Mutating an antibody Fv against a Phaeovulum glutaredoxin domain

The target is a glutaredoxin domain-containing protein from Phaeovulum sp.

Target sequence: MATTKIDIYTRPGCGYCVAAKRLLVQHNLPFKEYDLSIPEHADALHQRAPQARTVPQIFVGALHIGGFDNLNQKLSGRQDKPQ

Starting Fv, numbered sequentially along each chain: VH: QVQLPESGPRLVKPSETLSLTCSVSGESISGGEYFWTWIRQHPGKGLEWIGNILDKSLTSYSPSLKTRLTISIDTSKNQFYLRLNSATAADTAVYYCAREAFISDIDGGYGFILDVWGQGTTVTVSS VL: DIVMTQSPLSLPVTPGEPASISCRSSQSLLTSYGNNLLDWYLQKPGQSPQLLIYLASNRFSGVPDRFSGSGSGTYFTLKISRVEAEDVGVYYCMQTRQLPYTFGQGTKVEIK

Folding the sequences together gives this model.
């Protein structure tokens, strides 16, 4: 079974980045984290979402989900979501 | 060093609101990576997670308490708060504040720990 | 809610002897990363709880190596290889796999 790839772009000291990772971990959704302090990761984000100005930014495959609020809204329909 | 002293009235009458303050020292409560947490411990029973807060827009509450519960934060005072309305004798407990940290294992694991705890404050709900 | 069940609830020990505490969860605590969201805390008499073990088997900073944790899925064990007088108190397991976070009932360890 193919595993859906989740990418999250983050910065150190970002509370909503931690909140997003918490949602993913507790929903049992594996992800790869890309720290934007690394220039290659910042370049990659710019190519994937040129208009994104905030962190976190989350992708499911090629689909840009958006930030924490978008992820949280997407997951609110899952039966195992946090309270 | 980070410290989390709790404060508030030791005695609360039934039907009144239980209100506690956690004062964070040694780091700023704003802009950080931590969830600020309330835990309580009932007489002769174990520990109960009450809820936590990242900022004014993101809180989580225990389902058993959420209809009576508000957790709030004041970054200018470096404090977060517990309000529990309509107190009953069942709310008698030692109340702790704690810091929830997201931790990465060297082996690639992720977890959540309560790495700093306050000293606890006893609240009695009695007529 | 995930129910956490500890055994035994009371554990009298002789100093210098080993001690073992078990914790069982009503649901698996294992994540897709292969780690278990299970932590152990000790509350010494008159003190707040303090973290001992995180992610089932990792000792927190400053915790003596006589403490070890093991287990996976729904069954976990905390072991003290040689109990010392300072190890008395109540031991709690806690799951962080899902909200609300829940604790076991506690295991009181005391010198007999």
């Amino acid at each position: 079974m193919a595993t859906t790839k989740i990418d999250i772009y983050t910065r150190p000291g970002c509370g909503y980045c931690v909140a997003a990772k918490r949602l993913l971990v507790q929903h049992n959704l594996p992800f790869k984290e890309y720290d934007l302090s690394i220039p290659e990761h910042a370049d990659a984000l710019h190519q994937r979402a040129p208009q994104a100005r905030t962190v976190p930014q989350i992708f499911v495959g090629a689909l840009h989900i958006g930030g924490f609020d978008n992820l949280n809204q997407k997951l609110s329909g899952r039966q195992d979501k946090p309270q | 060093q980070v410290q989390l002293p709790e404060s508030g009235p030791r005695l609360v009458k039934p039907s009144e609101t239980l209100s506690l303050t956690c004062s964070v020292s040694g780091e700023s409560i704003s802009g950080g990576e931590y969830f600020w947490t309330w835990i309580r411990q009932h007489p002769g029973k174990g520990l109960e997670w009450i809820g936590n807060i990242l900022d004014k827009s993101l809180t989580s509450y225990s389902p058993s308490l959420k209809t009576r519960l508000t957790i709030s934060i004041d970054t200018s005072k470096n404090q977060f708060y517990l309000r529990l309305n309509s107190a009953t004798a069942a709310d008698t407990a030692v109340y702790y504040c704690a810091r929830e940290a997201f931790i990465s294992d060297i082996d690639g694991g992720y977890g959540f720990i309560l790495d700093v705890w306050g000293q606890g404050t006893t609240v009695t709900v009695s007529s | 809610d995930i129910v956490m069940t500890q055994s035994p609830l009371s554990l009298p020990v002789t100093p210098g002897e080993p001690a073992s505490i078990s914790c069982r969860s009503s649901q698996s605590l294992l994540t897709s990363y292969g780690n278990n969201l299970l932590d152990w805390y000790l509350q010494k008499p008159g003190q707040s709880p303090q973290l001992l073990i995180y992610l089932a088997s990792n000792r927190f900073s400053g915790v003596p190596d006589r403490f070890s944790g093991s287990g996976s899925g729904t069954y976990f064990t905390l072991k003290i290889s040689r109990v010392e007088a300072e190890d008395v108190g109540v031991y709690y397991c806690m799951q962080t796999r899902q909200l609300p976070y829940t604790f076991g009932q506690g295991t009181k360890v005391e010198i007999k």

All structures and binding effects here, however plausible, are computed rather than measured.

Trial 1. Would heavy-chain p.Tyr110Gln be predicted to improve on the reference, the best design so far? Result: No, a large setback. Tyr110 in CDR-H3 rests against target Val25 and Phe31, whereas the glutamine variant cannot be placed with confidence. A flexible, polar amide probably covers this hydrophobic patch poorly.

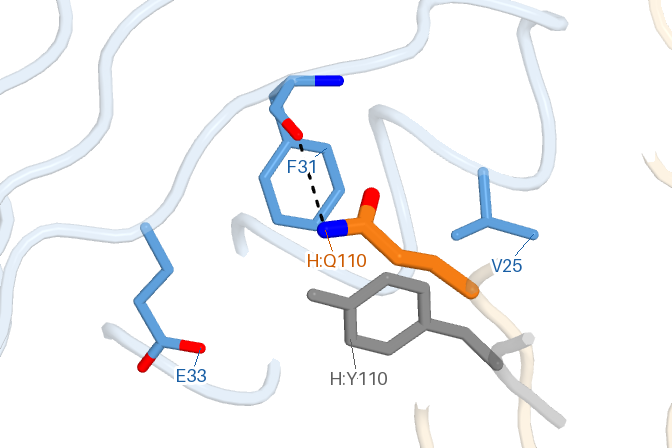
Heavy-chain p.Tyr110Gln near target Val25, Phe31 and Glu33, with the old side chain gray, the new one orange and target residues blue. The close-ups each come from a single predicted structure, whose polar contacts are dashed; some don't hold up in repeat predictions, and the text doesn't count them.

Trial 2. Does light-chain p.Leu99Glu hurt predicted binding? Result: No, it is essentially unchanged. Leu99 in CDR-L3 only grazes target Arg22 and Gln26, while glutamate forms a salt bridge with Arg22. The cost of taking the charge out of water may cancel that gain. Leucine stays.

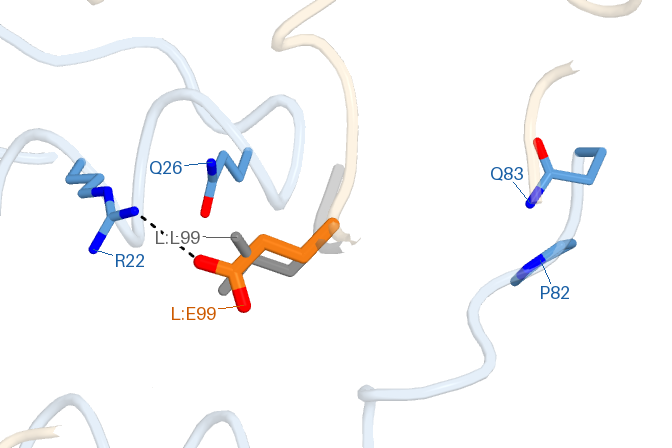
Light-chain p.Leu99Glu near target Arg22 and Gln26.

Trial 3. Is light-chain p.Tyr101Pro expected to enhance affinity, reduce it or be neutral? Result: Neutral. Tyr101 in CDR-L3 hydrogen-bonds to target Gln26, and proline makes no lasting contact. Light-chain Thr96 and heavy-chain Phe112 also lose Gln26, and heavy-chain Tyr110 loses target Val25. The contacts do not explain why this is tolerated. Tyrosine stays.

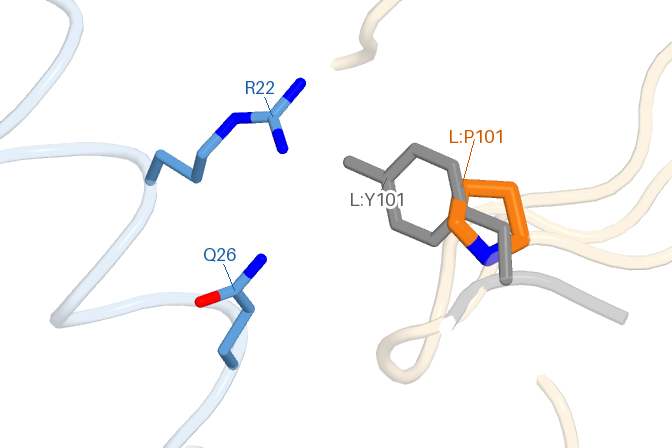
Light-chain p.Tyr101Pro near target Arg22 and Gln26.

Trial 4. Does the heavy-chain p.Asp55Trp variant lose predicted affinity? Result: Yes, a great deal. Asp55 in CDR-H2 lies against target Tyr16 and hydrogen-bonds to it. With tryptophan, no reliable binding arrangement emerges. The bulky indole cannot accept a hydrogen bond as aspartate does, and may not fit.

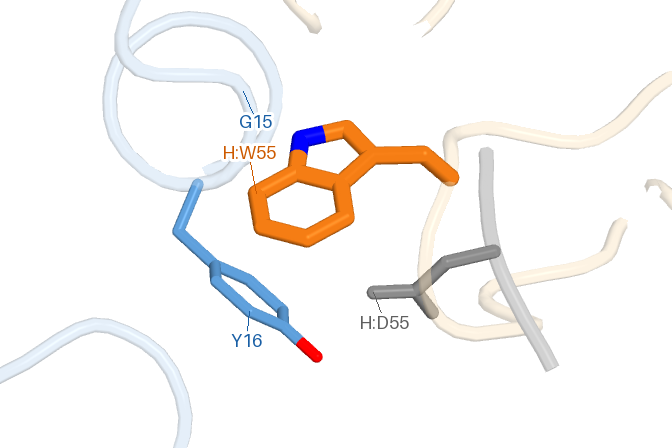
Heavy-chain p.Asp55Trp near target Gly15 and Tyr16.

Trial 5. Would heavy-chain p.Gly32Ser + p.Ser104Arg be expected to bind better or worse than the reference? Result: Better, and both mutations are kept. In CDR-H1, Gly32 brushes target Gly15, and serine brushes Gly13 as well. Position 104 in CDR-H3 has no consistent contact before or after, and light-chain Tyr33 stops packing against target Phe31. These shifts do not explain the gain, and neither mutation can be credited alone.

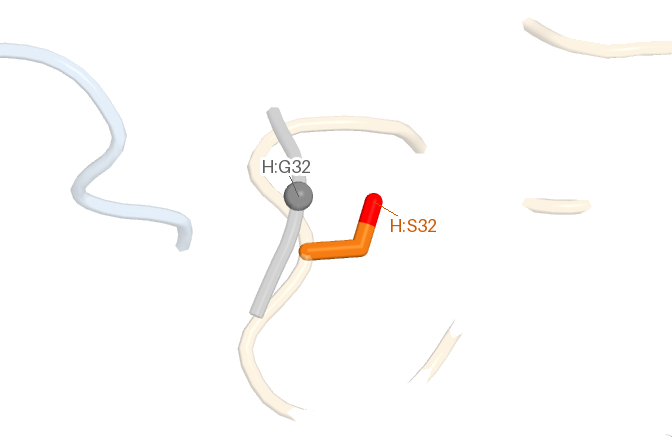
Heavy-chain p.Gly32Ser, with no target residue close enough to draw.

Trial 6. Would swapping the new reference for heavy-chain p.Phe35Leu improve predicted binding? Result: No, a setback. Phe35 in CDR-H1 sits against Ala19 and Arg22 on a target helix, but leucine reaches only Arg22. Light-chain Thr96 also loses its backbone hydrogen bond to target Gln26. The broader aromatic ring probably fills this space better.

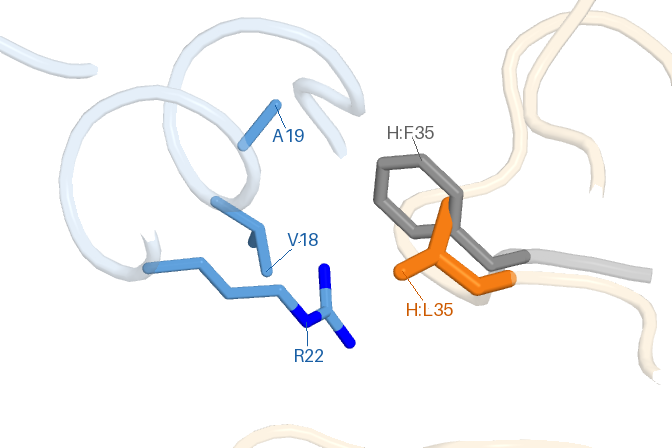
Heavy-chain p.Phe35Leu near target Val18, Ala19 and Arg22.

Trial 7. Does heavy-chain p.Arg104Phe hurt modelled binding? Result: Yes, it hurts. Neither side chain holds a steady contact, and light-chain Ser32 and Tyr33 even gain packing with target Asn28 and Phe31, respectively. The contacts leave the loss unexplained, though arginine's charge may suit nearby target Glu33.

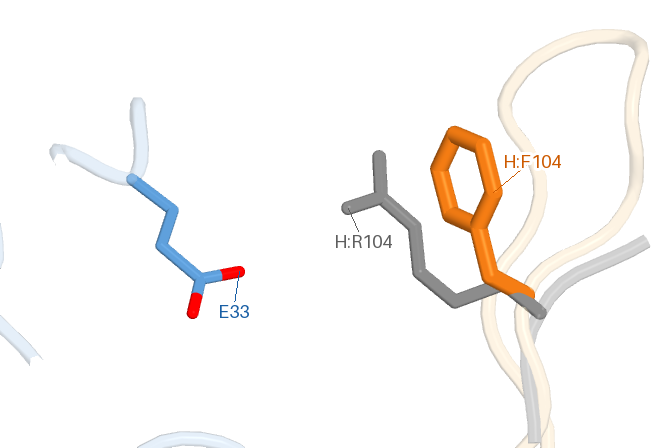
Heavy-chain p.Arg104Phe near target Glu33.

Trial 8. How should light-chain p.Leu37Gly be categorised for predicted affinity? Result: Affinity-reducing. Leu37 in CDR-L1 only skims target Val25, and glycine loses even that. Light-chain Thr96, Arg97 and Tyr101 all lose hydrogen bonds to target Gln26, although Arg97 gains one to the Val25 backbone. Leucine may therefore serve mainly to support the neighbouring CDR-L3 loop.

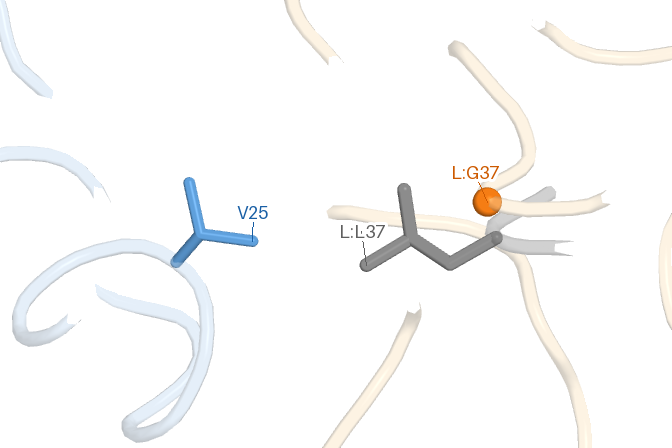
Light-chain p.Leu37Gly near target Val25.

Trial 9. Does the light-chain p.Thr96Ser variant lose computed affinity? Result: No, it is preserved. Both residues at this CDR-L3 position hydrogen-bond to target Gln26 through their own backbone, so threonine's extra methyl group seems dispensable. With nothing gained, threonine stays.

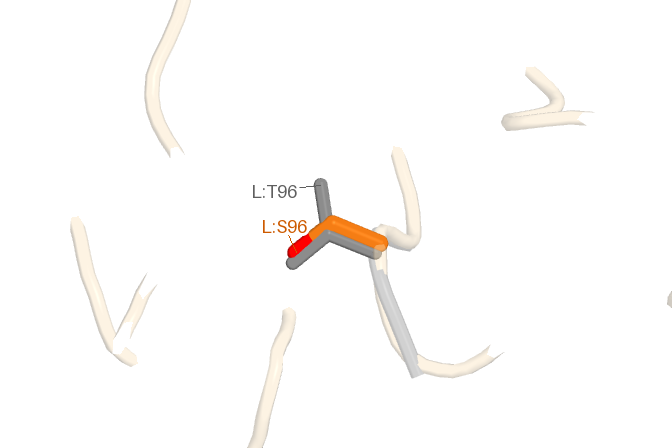
Light-chain p.Thr96Ser, with no target residue close enough to draw.

Trial 10. Would heavy-chain p.Glu33Trp be predicted to bind better or worse than the reference? Result: Worse. Heavy-chain Glu33 in CDR-H1 touches target Gly13 and hydrogen-bonds to its backbone. Tryptophan packs against Gly13 and Val18 but loses the bond, while light-chain Tyr33 regains packing with target Phe31. The extra contact apparently cannot make up for replacing a polar group beside this target loop.

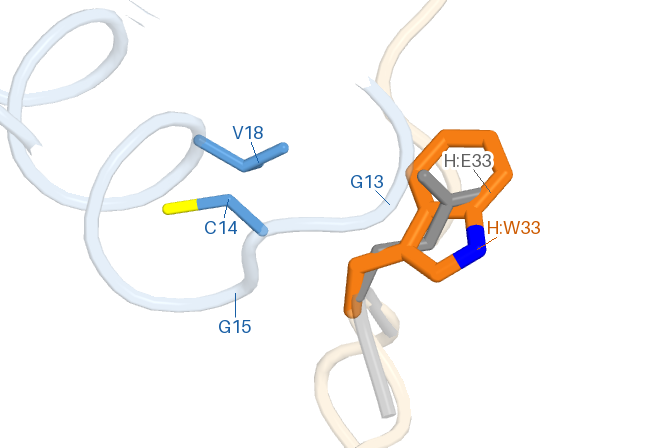
Heavy-chain p.Glu33Trp near target Gly13, Cys14, Gly15 and Val18.

Trial 11. Would adopting light-chain p.Tyr33Phe improve predicted binding? Result: Yes, an improvement, and it becomes the reference. Tyr33 in CDR-L1 rests on target Pro30 and hydrogen-bonds to the Phe31 backbone. Phenylalanine gives up that bond but packs against both residues, and light-chain Ser32 gains packing with target Asn28. Nonpolar contact seems to be worth more here than the hydroxyl.

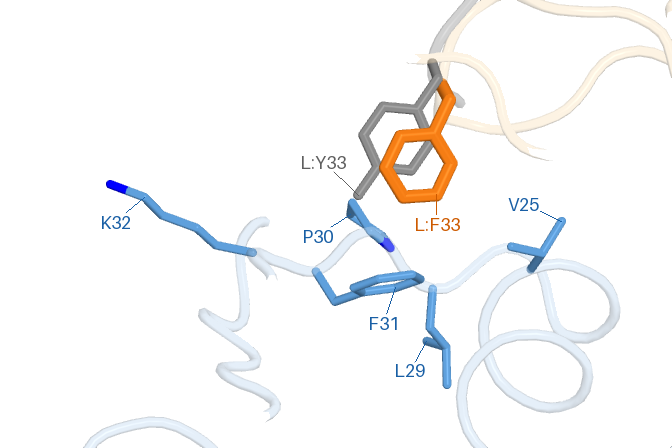
Light-chain p.Tyr33Phe near target Val25, Leu29, Pro30 and Phe31.

Trial 12. Does light-chain p.Tyr101Phe hurt predicted binding? Result: Yes, it hurts. In this reference, Tyr101 hydrogen-bonds to target Arg22 and Gln26, which phenylalanine merely grazes. Heavy-chain Tyr110 trades packing on target Val25 for a hydrogen bond to target Glu33. Light-chain Thr96 loses its bond to Gln26, while Arg97 gains one to the Val25 backbone. Since proline was tolerated in an earlier reference, lost bonds alone are an incomplete explanation. A bulky ring with no hydroxyl may sit badly among these polar residues.

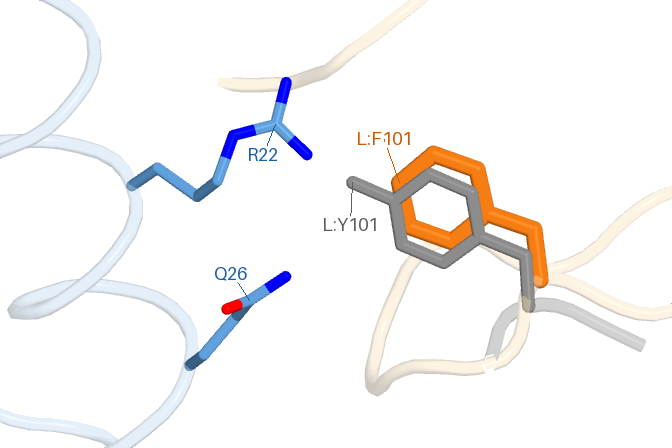
Light-chain p.Tyr101Phe near target Arg22 and Gln26.

Trial 13. Is heavy-chain p.Asn52His computed to be affinity-enhancing, affinity-reducing or affinity-neutral? Result: Affinity-reducing. Asparagine and histidine at this CDR-H2 position both make only glancing contact with target Arg22. The contacts offer no explanation, though the larger ring may crowd its neighbours.

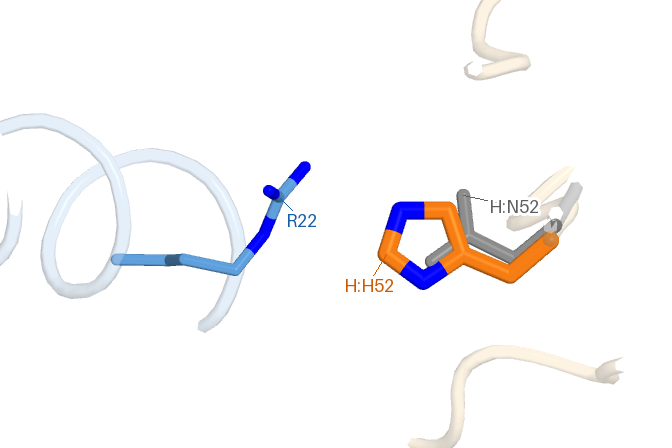
Heavy-chain p.Asn52His near target Arg22.

Trial 14. Does the heavy-chain p.Ser32Leu variant lose predicted affinity? Result: Yes, affinity is lost. Ser32 lightly touches target Gly13 and Gly15, whereas Leu32 forms a backbone-to-backbone hydrogen bond with Gly15. That bond does not account for a loss. Possibly the larger hydrophobic side chain finds nothing to bury itself against.

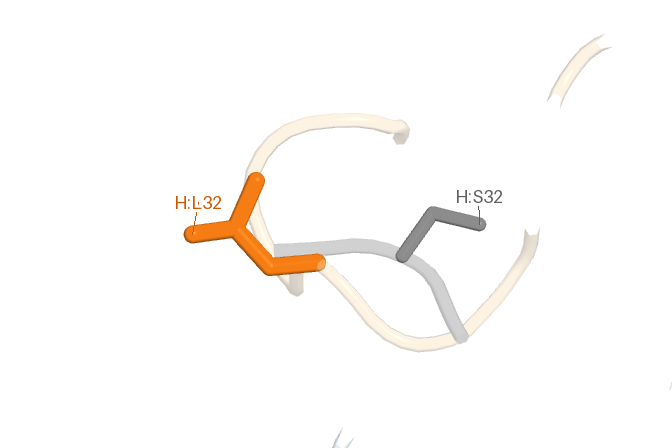
Heavy-chain p.Ser32Leu, with no target residue close enough to draw.

Trial 15. Would light-chain p.Leu30Arg + p.Arg97Lys be expected to bind better or worse than the reference? Result: Neither; about the same. Position 30 in CDR-L1 brushes target Asn28 either way. Arg97 in CDR-L3 packs against Asn28 and hydrogen-bonds to the target Gln26 backbone, while lysine bonds to Asn28 instead. Light-chain Thr31 gains packing with target Val25, and Ser32 loses its backbone bond to Asn28. Gains and losses may balance, and neither mutation is kept.

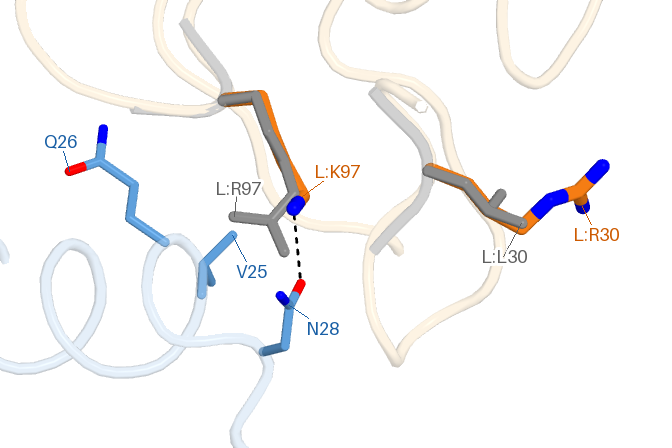
Light-chain p.Leu30Arg + p.Arg97Lys near target Val25, Gln26 and Asn28.

Trial 16. Would switching to heavy-chain p.Phe102Asp improve predicted binding? Result: Yes, an improvement, and it is kept. Phe102 in CDR-H3 lies against target Val18 and Lys21. Aspartate still touches Val18 and forms a salt bridge with Lys21, a charge pairing that probably underlies the gain. Heavy-chain Phe35 shifts from target Arg22 to Val18, Tyr110 gains packing with Lys21, and light-chain Thr96 gains a backbone bond to Arg22. These changes come at the cost of heavy-chain Glu100's salt bridge with Arg22 and heavy-chain Glu33's hydrogen bond to target Gly13.

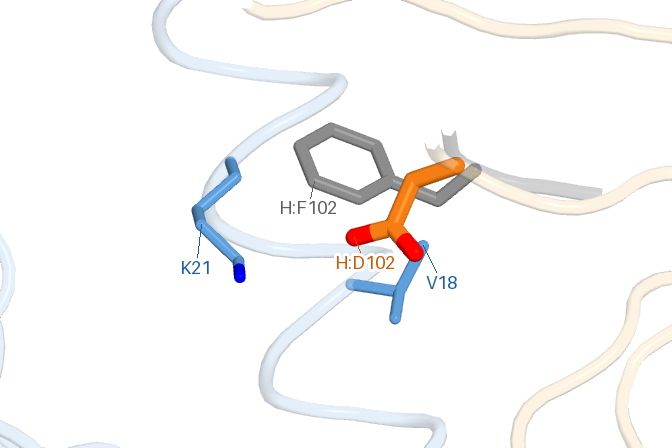
Heavy-chain p.Phe102Asp near target Val18 and Lys21.

The best design carries heavy-chain p.Gly32Ser + p.Phe102Asp + p.Ser104Arg and light-chain p.Tyr33Phe. It is predicted to bind far better than the starting Fv, with a confidently modelled interface in which heavy-chain Arg104 now forms a salt bridge with target Glu33.

Final sequence: VH: QVQLPESGPRLVKPSETLSLTCSVSGESISGSEYFWTWIRQHPGKGLEWIGNILDKSLTSYSPSLKTRLTISIDTSKNQFYLRLNSATAADTAVYYCAREADIRDIDGGYGFILDVWGQGTTVTVSS VL: DIVMTQSPLSLPVTPGEPASISCRSSQSLLTSFGNNLLDWYLQKPGQSPQLLIYLASNRFSGVPDRFSGSGSGTYFTLKISRVEAEDVGVYYCMQTRQLPYTFGQGTKVEIK

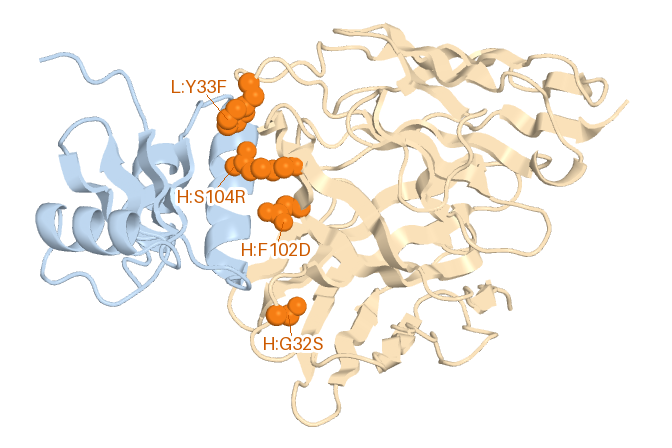
The final complex, with the target pale blue, the binder pale orange and side chains that differ from the start shown as orange spheres.

The predictions favor aromatic cover for the target's nonpolar surface: heavy-chain Tyr110 on Val25 and Phe31, heavy-chain Phe35 on Val18 and Ala19, and light-chain Phe33 on Phe31. Heavy-chain Leu54 and Leu58 against target Tyr16, and Phe112 against Arg22 and Val25, complete the packing, though they are untested.

Polar sites favor matching partners: heavy-chain Asp55 for target Tyr16, Asp102 for Lys21, probably Arg104 for Glu33, and light-chain Tyr101 rather than phenylalanine beside Arg22. CDR-L3 also supplies backbone hydrogen bonds around target Arg22 and Gln26.

The predictions disfavor added bulk at heavy-chain positions 32, 33, 52 and 55, trading heavy-chain Phe35 or Tyr110 for the smaller residues tried, and removing the light-chain Leu37 side chain. A new salt bridge or hydrogen bond does not by itself ensure better predicted binding.